The target is phosphoenolpyruvate--glycerone phosphotransferase.

Target sequence: MVGIVVVSHSQKLAEGVVELASLMAPETPMKAAGGMDDGGFGTSFEKITEAIDEVYSDDGVAIFMDLGSAVMTTEMVLESMEDRKVKMVDCPVTEGAIAAAVVAAGGASLEEVVQVAQASKEQAKF

Starting nanobody, numbered sequentially along the chain: EVQLVESGGGLVQPGGSLRLSCAASGSIISIILKAWYRQAPGKGRELVAGIMSGGLPLYADSVKGRFTISRDNAKNTLYLQMNSLRPEDTAVYYCAFLALSEGSSKFQAYWGQGTLVTVSS

Predicted structure:
């Protein structure tokens, strides 16, 4: 099953997104990777790496983030994992992660999870 | 109090069609996801199809191309059109909303009581 990682400068924000997605997709492997190792605001190379490892399988991992400032740290992590199926998804973090978790539970491939989550960019809230 | 009531289940032959309906009542402030789940005897509850608040449809791989989710926001109703039914589609089908209701401080998953679909010769 495709795993989900939510990256944020805030661990509470990342956990909140995972919590919402889990209400409808409780079997989808998901991990929050927010904040620094010491609990401060920021992004941690080690926390992102560990989160990917915890949810990884041959089906791969999709990574979501709240702000573009997390992209550089996440890209550095992905460069250290060049032999793994891991994709960053550019989408609204909450809507995209929920859609991804739900279709992953439905047996979607990593490619399809990414496509569905990206489609949430085109979804108006109102 | 949010209540979900499913209808439209029944006995159908393989290759047949059914249309499920879910009527929602109560004071709903906000909805993130409307979905259909199913549970076969001795198995866990699994996703069938969902629709995000903005209209994005989601499908399990096992039903793609055969099932279509739709909604009528004016009637507060969710639908599932099930075509080309197979014996493995036999299950109790549940309507579920990820929603915030009036009087609640948090989002919750609300579930209907289910409607039985049997696909058999």
């Amino acid at each position: 099953m495709v795993g989900i990682v939510v990256v944020s400068h805030s661990q509470k924000l990342a956990e909140g997104v995972v919590e919402l997605a889990s209400l409808m997709a409780p079997e989808t492997p998901m991990k929050a990777a927010g904040g620094m190792d010491d609990g401060g605001f920021g992004t941690s190379f080690e926390k992102i790496t560990e989160a990917i490892d915890e949810v990884y399988s041959d089906d791969g991992v999709a990574i979501f983030m709240d702000l573009g400032s997390a992209v550089m740290t996440t890209e550095m992590v992905l460069e250290s994992m060049e032999d793994r199926k891991v994709k960053m998804v550019d989408c609204p973090v909450t809507e995209g992660a929920i859609a991804a978790a739900v279709v992953a539970a439905g047996g979607a491939s990593l490619e399809e999870v990414v496509q569905v989550a990206q489609a949430s960019k085109e979804q108006a809230k109102f | 109090e949010v209540q979900l009531v499913e209808s439209g289940g029944g006995l159908v032959q393989p290759g047949g069609s059914l249309r499920l309906s879910c009527a929602a009542s109560g004071s709903i402030i906000s909805i993130i996801l409307k979905a259909w789940y199913r549970q076969a005897p001795g198995k866990g509850r699994e996703l069938v199809a969902g629709i995000m608040s903005g209209g994005l449809p989601l499908y399990a791989d096992s039903v793609k191309g055969r099932f279509t989710i739709s909604r009528d926001n004016a009637k507060n109703t969710l639908y599932l059109q099930m075509n080309s039914l197979r014996p493995e589609d036999t299950a109790v089908y549940y309507c579920a909303f990820l929603a915030l209701s009036e009087g609640s401080s948090k989002f919750q998953a609300y579930w209907g009581q289910g409607t039985l679909v049997t696909v058999s010769s």

All structures and binding outcomes here are computed predictions, not measurements.

With the replacement of binder glycine 103 to serine, predicted binding weakens, and the starting design remains the incumbent. Neither residue at this CDR3 position makes a lasting contact with the target. In the framework, Leu47 gains a contact with target Gly106 and Asp61 loses one with target Gly107, but these changes do not clearly explain the decline.

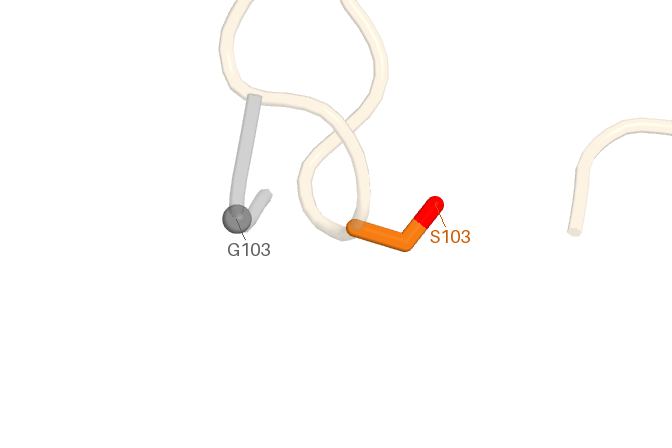
Glycine 103 to serine, with the old side chain in gray and the new in orange; target residues, otherwise blue, are too distant to be drawn. In every panel, a dashed line is a polar contact in that particular model; a bond that most other predictions lack is treated as absent in the text.

Predicted binding strength for the leucine 98 to isoleucine variant is far lower than for the incumbent. Leu98, in CDR3, rests against Leu23 and Met24 of the target, whereas the variant cannot be placed reliably on the target. The two side chains match in size and are both hydrophobic, so shape is the likely issue: isoleucine branches closer to the backbone and may fit the same space poorly.

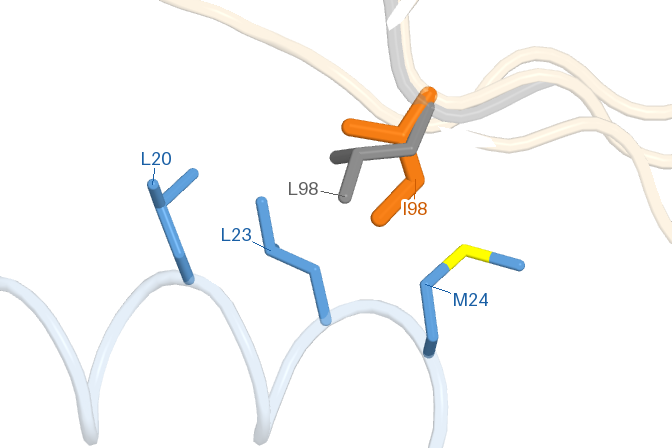
Leucine 98 to isoleucine, with target Leu20, Leu23 and Met24.

For this binder, glycine 54 to valine together with leucine 56 to isoleucine is predicted to hinder binding severely. In the incumbent's CDR2, Gly54 grazes target Gln123 and Ala124, while Leu56 lies against Gln123 and hydrogen-bonds to it through the backbone. The variant has no dependable binding geometry. Two β-branched residues may distort this turn, although their effects cannot be separated.

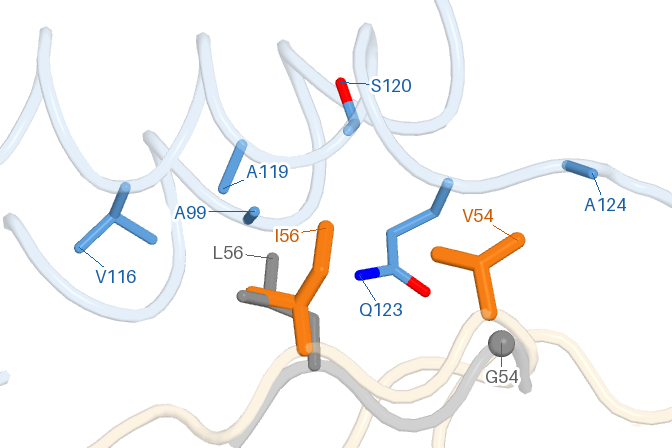
Glycine 54 to valine and leucine 56 to isoleucine, with target residues including Ala119, Gln123 and Ala124.

On replacement of leucine 58 to tryptophan, affinity for the target is expected to increase, and this variant becomes the incumbent. Leu58, in CDR2, contacts target Ala99, Val102 and Val103. Tryptophan keeps Val103 and trades the others for target Gly106, Ala108 and Val116, suggesting that its broad ring spans the nonpolar surface between two helical stretches and their connecting loop.

The binder also shifts on the target. Its Ile32, Leu33 and Leu47 gain contacts with target Ile98, Val102 and Gly106, respectively. Binder Tyr37 loses its hydrogen bond to the backbone of target Met24, and binder Met52 leaves target Glu95 and Ile98. The gain may therefore reflect the new seating as well as the ring itself.

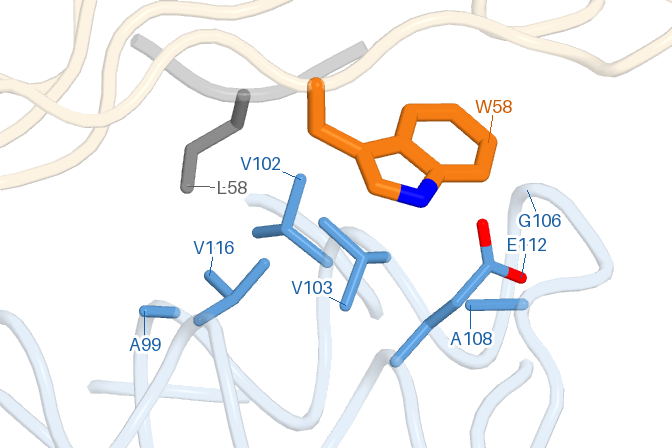
Leucine 58 to tryptophan, with target residues including Val102, Val103, Gly106, Ala108 and Val116.

Leucine 33 to alanine, made on the Trp58 incumbent, greatly weakens predicted binding to the target. Leu33, in CDR1, touches both Met24 and Val102 of the target, linking two segments far apart in sequence. With alanine, the model finds no convincing complex, plausibly because a methyl group is too short to bridge these hydrophobic side chains.

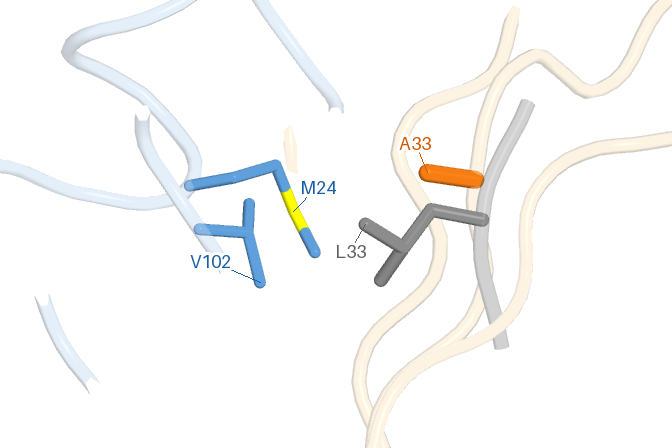
Leucine 33 to alanine, with target Met24 and Val102.

Against the incumbent, leucine 33 to methionine is predicted to lose heavily on binding. The contacts of Leu33 with target Met24 and Val102 again give way to an uncertain placement of the binder. Methionine preserves nonpolar character and approximate size, but it is unbranched and more flexible. Taken with the alanine result, this suggests that the site depends on the particular shape of leucine.

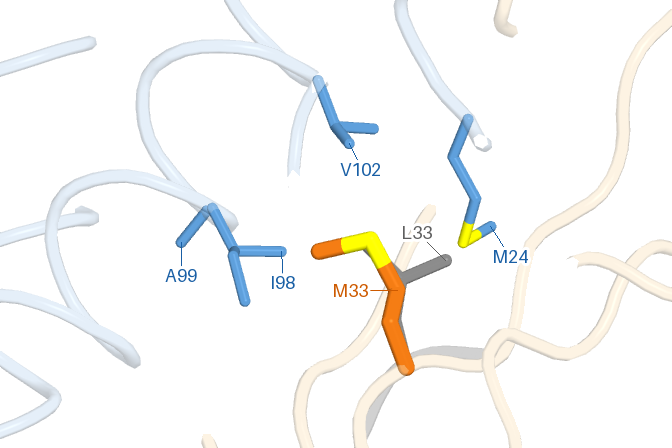
Leucine 33 to methionine, with target Met24, Ile98, Ala99 and Val102.

With leucine 56 to phenylalanine, modelled binding weakens sharply. In the incumbent, this CDR2 leucine sits on target Val116 and Ala119, and phenylalanine meets the same two residues. The contacts alone thus do not account for the loss. One possibility is that a rigid, flat ring fits this helix face less well than a smaller aliphatic side chain.

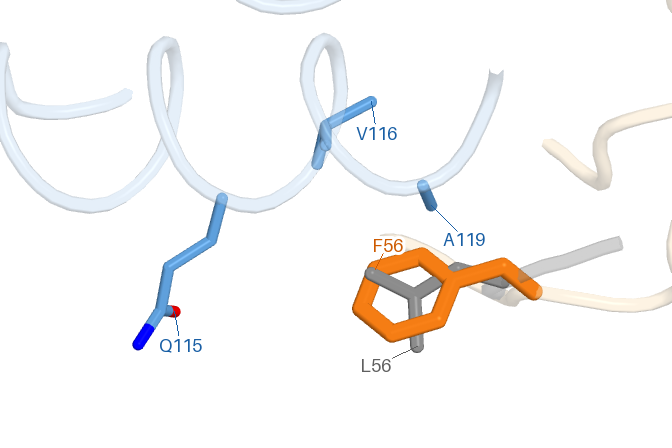
Leucine 56 to phenylalanine, with target Gln115, Val116 and Ala119.

Computed binding strength for the variant combining leucine 98 to phenylalanine and phenylalanine 107 to alanine is much lower than for the incumbent. The original CDR3 residues share a hydrophobic patch, with Leu98 on target Leu23, Met24 and Ile98, and Phe107 on target Leu20 and Leu23. Moving the aromatic ring from one position to the other leaves no well-defined complex. Crowding at 98, lost coverage at 107 or both could be responsible.

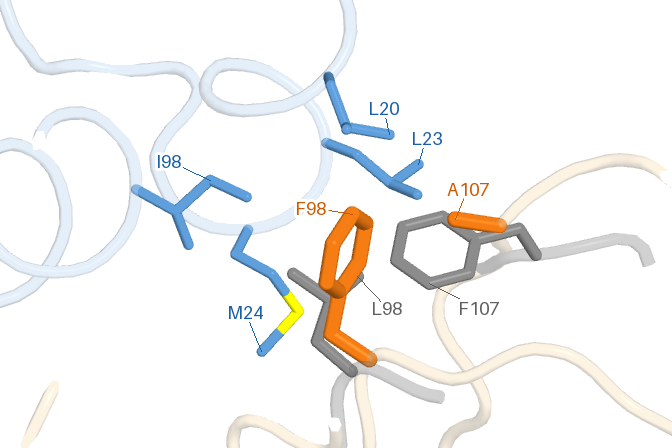
Leucine 98 to phenylalanine and phenylalanine 107 to alanine, with target Leu20, Leu23, Met24 and Ile98.

For this binder, methionine 52 to leucine with leucine 98 to serine strongly hinders predicted binding. Met52, in CDR2, lies among target Ala99, Val102, Val103 and Val116, while binder Leu98 covers target Leu23, Met24 and Ile98. The variant cannot be positioned with any certainty. Leucine has less reach than methionine, and small, polar serine is a poor partner for a hydrophobic patch, so either replacement could contribute.

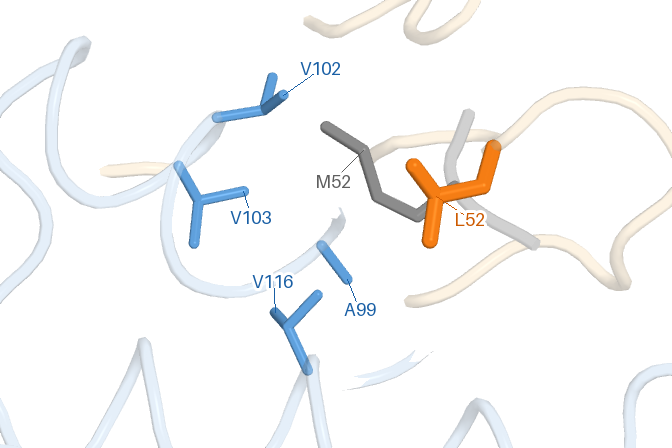
Methionine 52 to leucine, with target Ala99, Val102, Val103 and Val116.

When glycine 54 to asparagine is paired with glycine 55 to glutamate, affinity is expected to increase, and both replacements join Trp58 in the new incumbent. Gly54 only brushes target Ala119, Ser120 and Gln123, whereas Asn54 settles against Ala119 and Glu122 and forms a backbone hydrogen bond to Gln123. Glu55, like the glycine it replaces, scarcely reaches target Gln123.

Elsewhere, binder Ser53 gains a contact with target Ala119, and binder Ile32 loses its contact with target Ile98. A compact polar side chain plausibly suits this polar helix end. The contacts point toward Asn54, but neither replacement is tested alone, so the credit belongs to the pair.

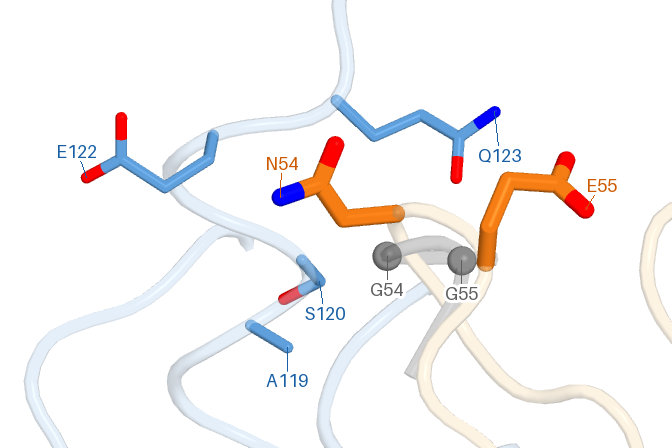
Glycine 54 to asparagine and glycine 55 to glutamate, with target Ala119, Ser120, Glu122 and Gln123.

Leucine 56 to threonine weakens predicted binding to the target. Where leucine covers target Val116 and Ala119, the shorter, more polar threonine retains only a glancing contact with Ala119. Binder Ser53 also loses its contact with that alanine. Since phenylalanine fares poorly too, the position appears to favor an aliphatic side chain of intermediate size.

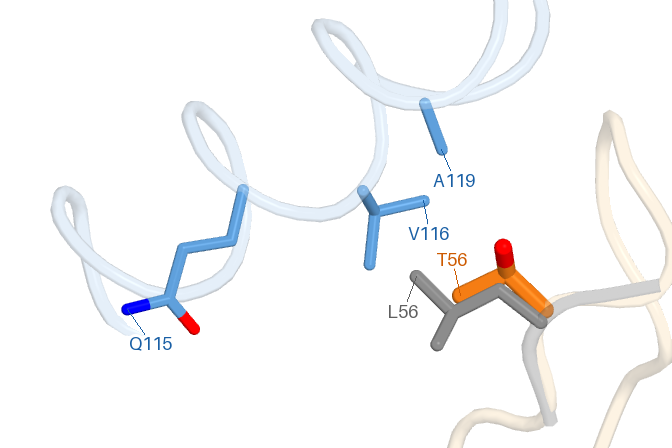
Leucine 56 to threonine, with target Gln115, Val116 and Ala119.

Against the incumbent, leucine 33 to glutamate with asparagine 54 to alanine loses by a wide margin in predicted binding. The variant yields no trustworthy arrangement on the target. Glutamate brings a charge to the position where leucine meets target Met24 and Val102, which is probably costly. Alanine removes the amide of a residue that contacts target Ala119, Glu122 and Gln123. Earlier variants show that position 33 is sensitive by itself, but its share of this loss is unknown.

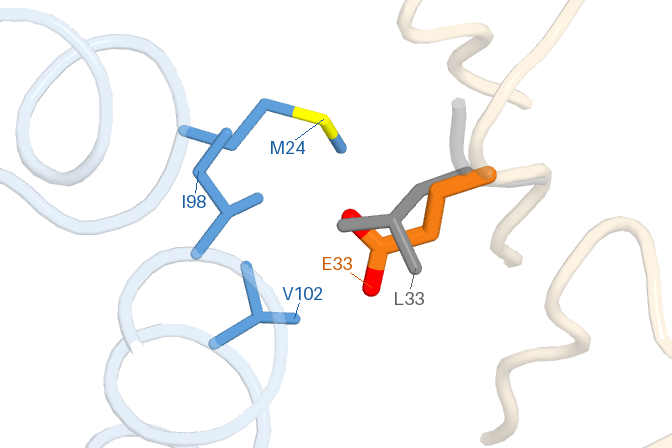
Leucine 33 to glutamate, with the variant superimposed on the earlier design's pose beside target Met24, Ile98 and Val102.

With serine 53 to alanine and phenylalanine 107 to tyrosine, computed binding weakens markedly. In CDR2, Ser53 contacts target Ala119 and Ser120, and alanine keeps only Ser120. In CDR3, tyrosine meets target Leu20 and Leu23 just as phenylalanine does. So small a change in contacts does not readily explain so large a drop. Removing a hydroxyl near a target serine, or adding one beside two leucines, may carry a cost.

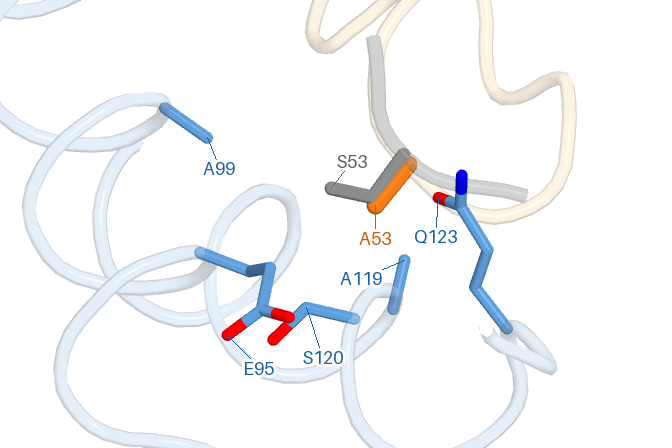
Serine 53 to alanine, with target Glu95, Ala99, Ala119, Ser120 and Gln123.

Predicted binding strength for the variant carrying asparagine 54 to glycine and alanine 109 to valine is far below that of the incumbent. Restoring glycine removes the contacts with target Ala119 and Glu122 and the hydrogen bond to Gln123, and binder Ser53 parts from target Ala119. In CDR3, valine keeps alanine's contact with target Met24 and adds Leu23. The result is consistent with a useful role for Asn54, although the bulkier valine may itself be unfavorable despite its added contact.

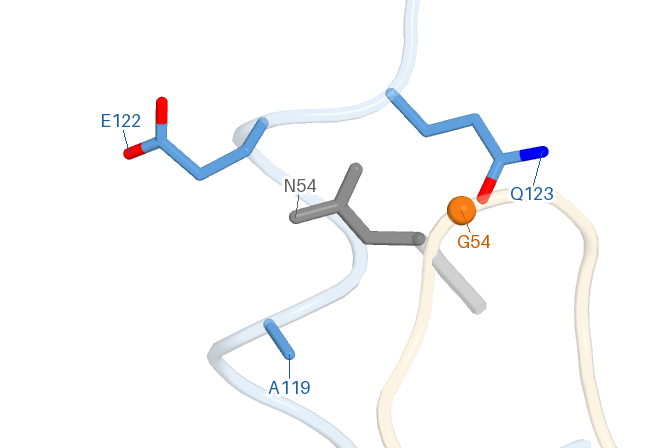
Asparagine 54 to glycine, with target Ala119, Glu122 and Gln123.

On replacement of serine 53 to methionine, affinity is expected to decrease steeply. Serine lies against target Ala119 and Ser120, whereas methionine reaches target Lys125 instead. Binder Met52 moves from target Val103 and Val116 back to Glu95 and Ile98, binder Asn54 loses target Ala119, and binder Tyr37 regains its hydrogen bond to the backbone of target Met24. This partial return to the starting contacts suggests that the long side chain displaces CDR2 from its more favorable seat.

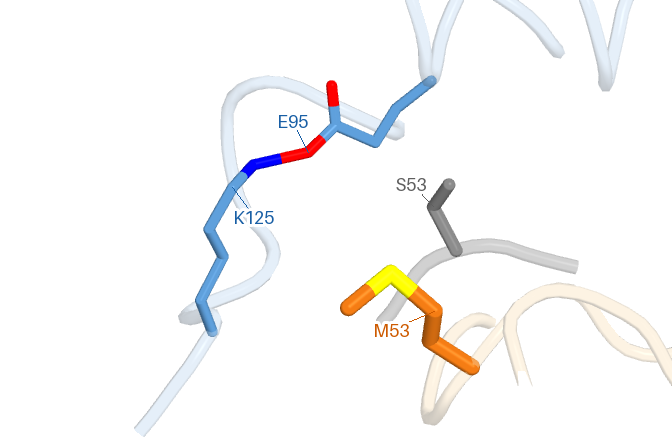
Serine 53 to methionine, with the previous binder superimposed on the new pose beside target Glu95 and Lys125.

The best design overall carries leucine 58 to tryptophan, glycine 54 to asparagine and glycine 55 to glutamate, all in CDR2. Its predicted binding is far better than that of the starting nanobody, and its interface is modelled with confidence.

Final sequence: EVQLVESGGGLVQPGGSLRLSCAASGSIISIILKAWYRQAPGKGRELVAGIMSNELPWYADSVKGRFTISRDNAKNTLYLQMNSLRPEDTAVYYCAFLALSEGSSKFQAYWGQGTLVTVSS

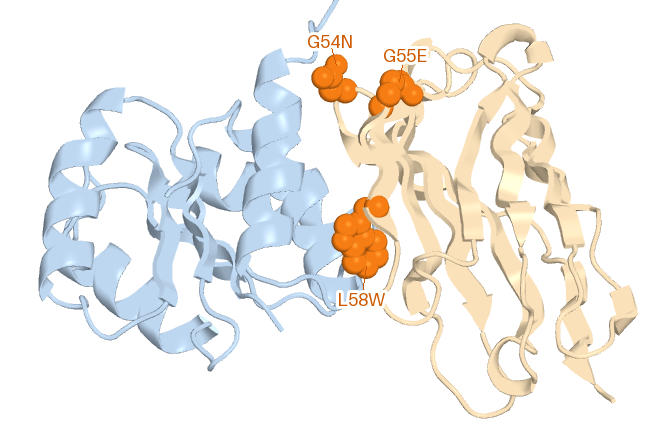
The final complex, with the target in pale blue, the binder in pale orange and the side chains that differ from the start as orange spheres.

The predictions favor a binder that covers this target's largely hydrophobic helical surface with closely fitting side chains. Binder Leu33, Leu98 and Phe107 cover the patch around target Leu20, Leu23 and Met24. Binder Met52, Leu56 and Trp58 cover the surface around target Val102, Val103 and Val116, with a large aromatic ring preferred at 58 and a medium aliphatic chain at 56. At the rim, the favored residues are polar: a small serine at 53, the Asn54 and Glu55 pair near target Gln123, and the unvaried framework Lys64, which forms a salt bridge with target Glu112.

The predictions disfavor even conservative departures from leucine at binder positions 33 and 98, a ring or a short polar residue at 56, and a long side chain at 53. Replacements at 52, 107 and 109 appear only in pairs that fare poorly, so keeping methionine, phenylalanine and alanine there is the cautious reading.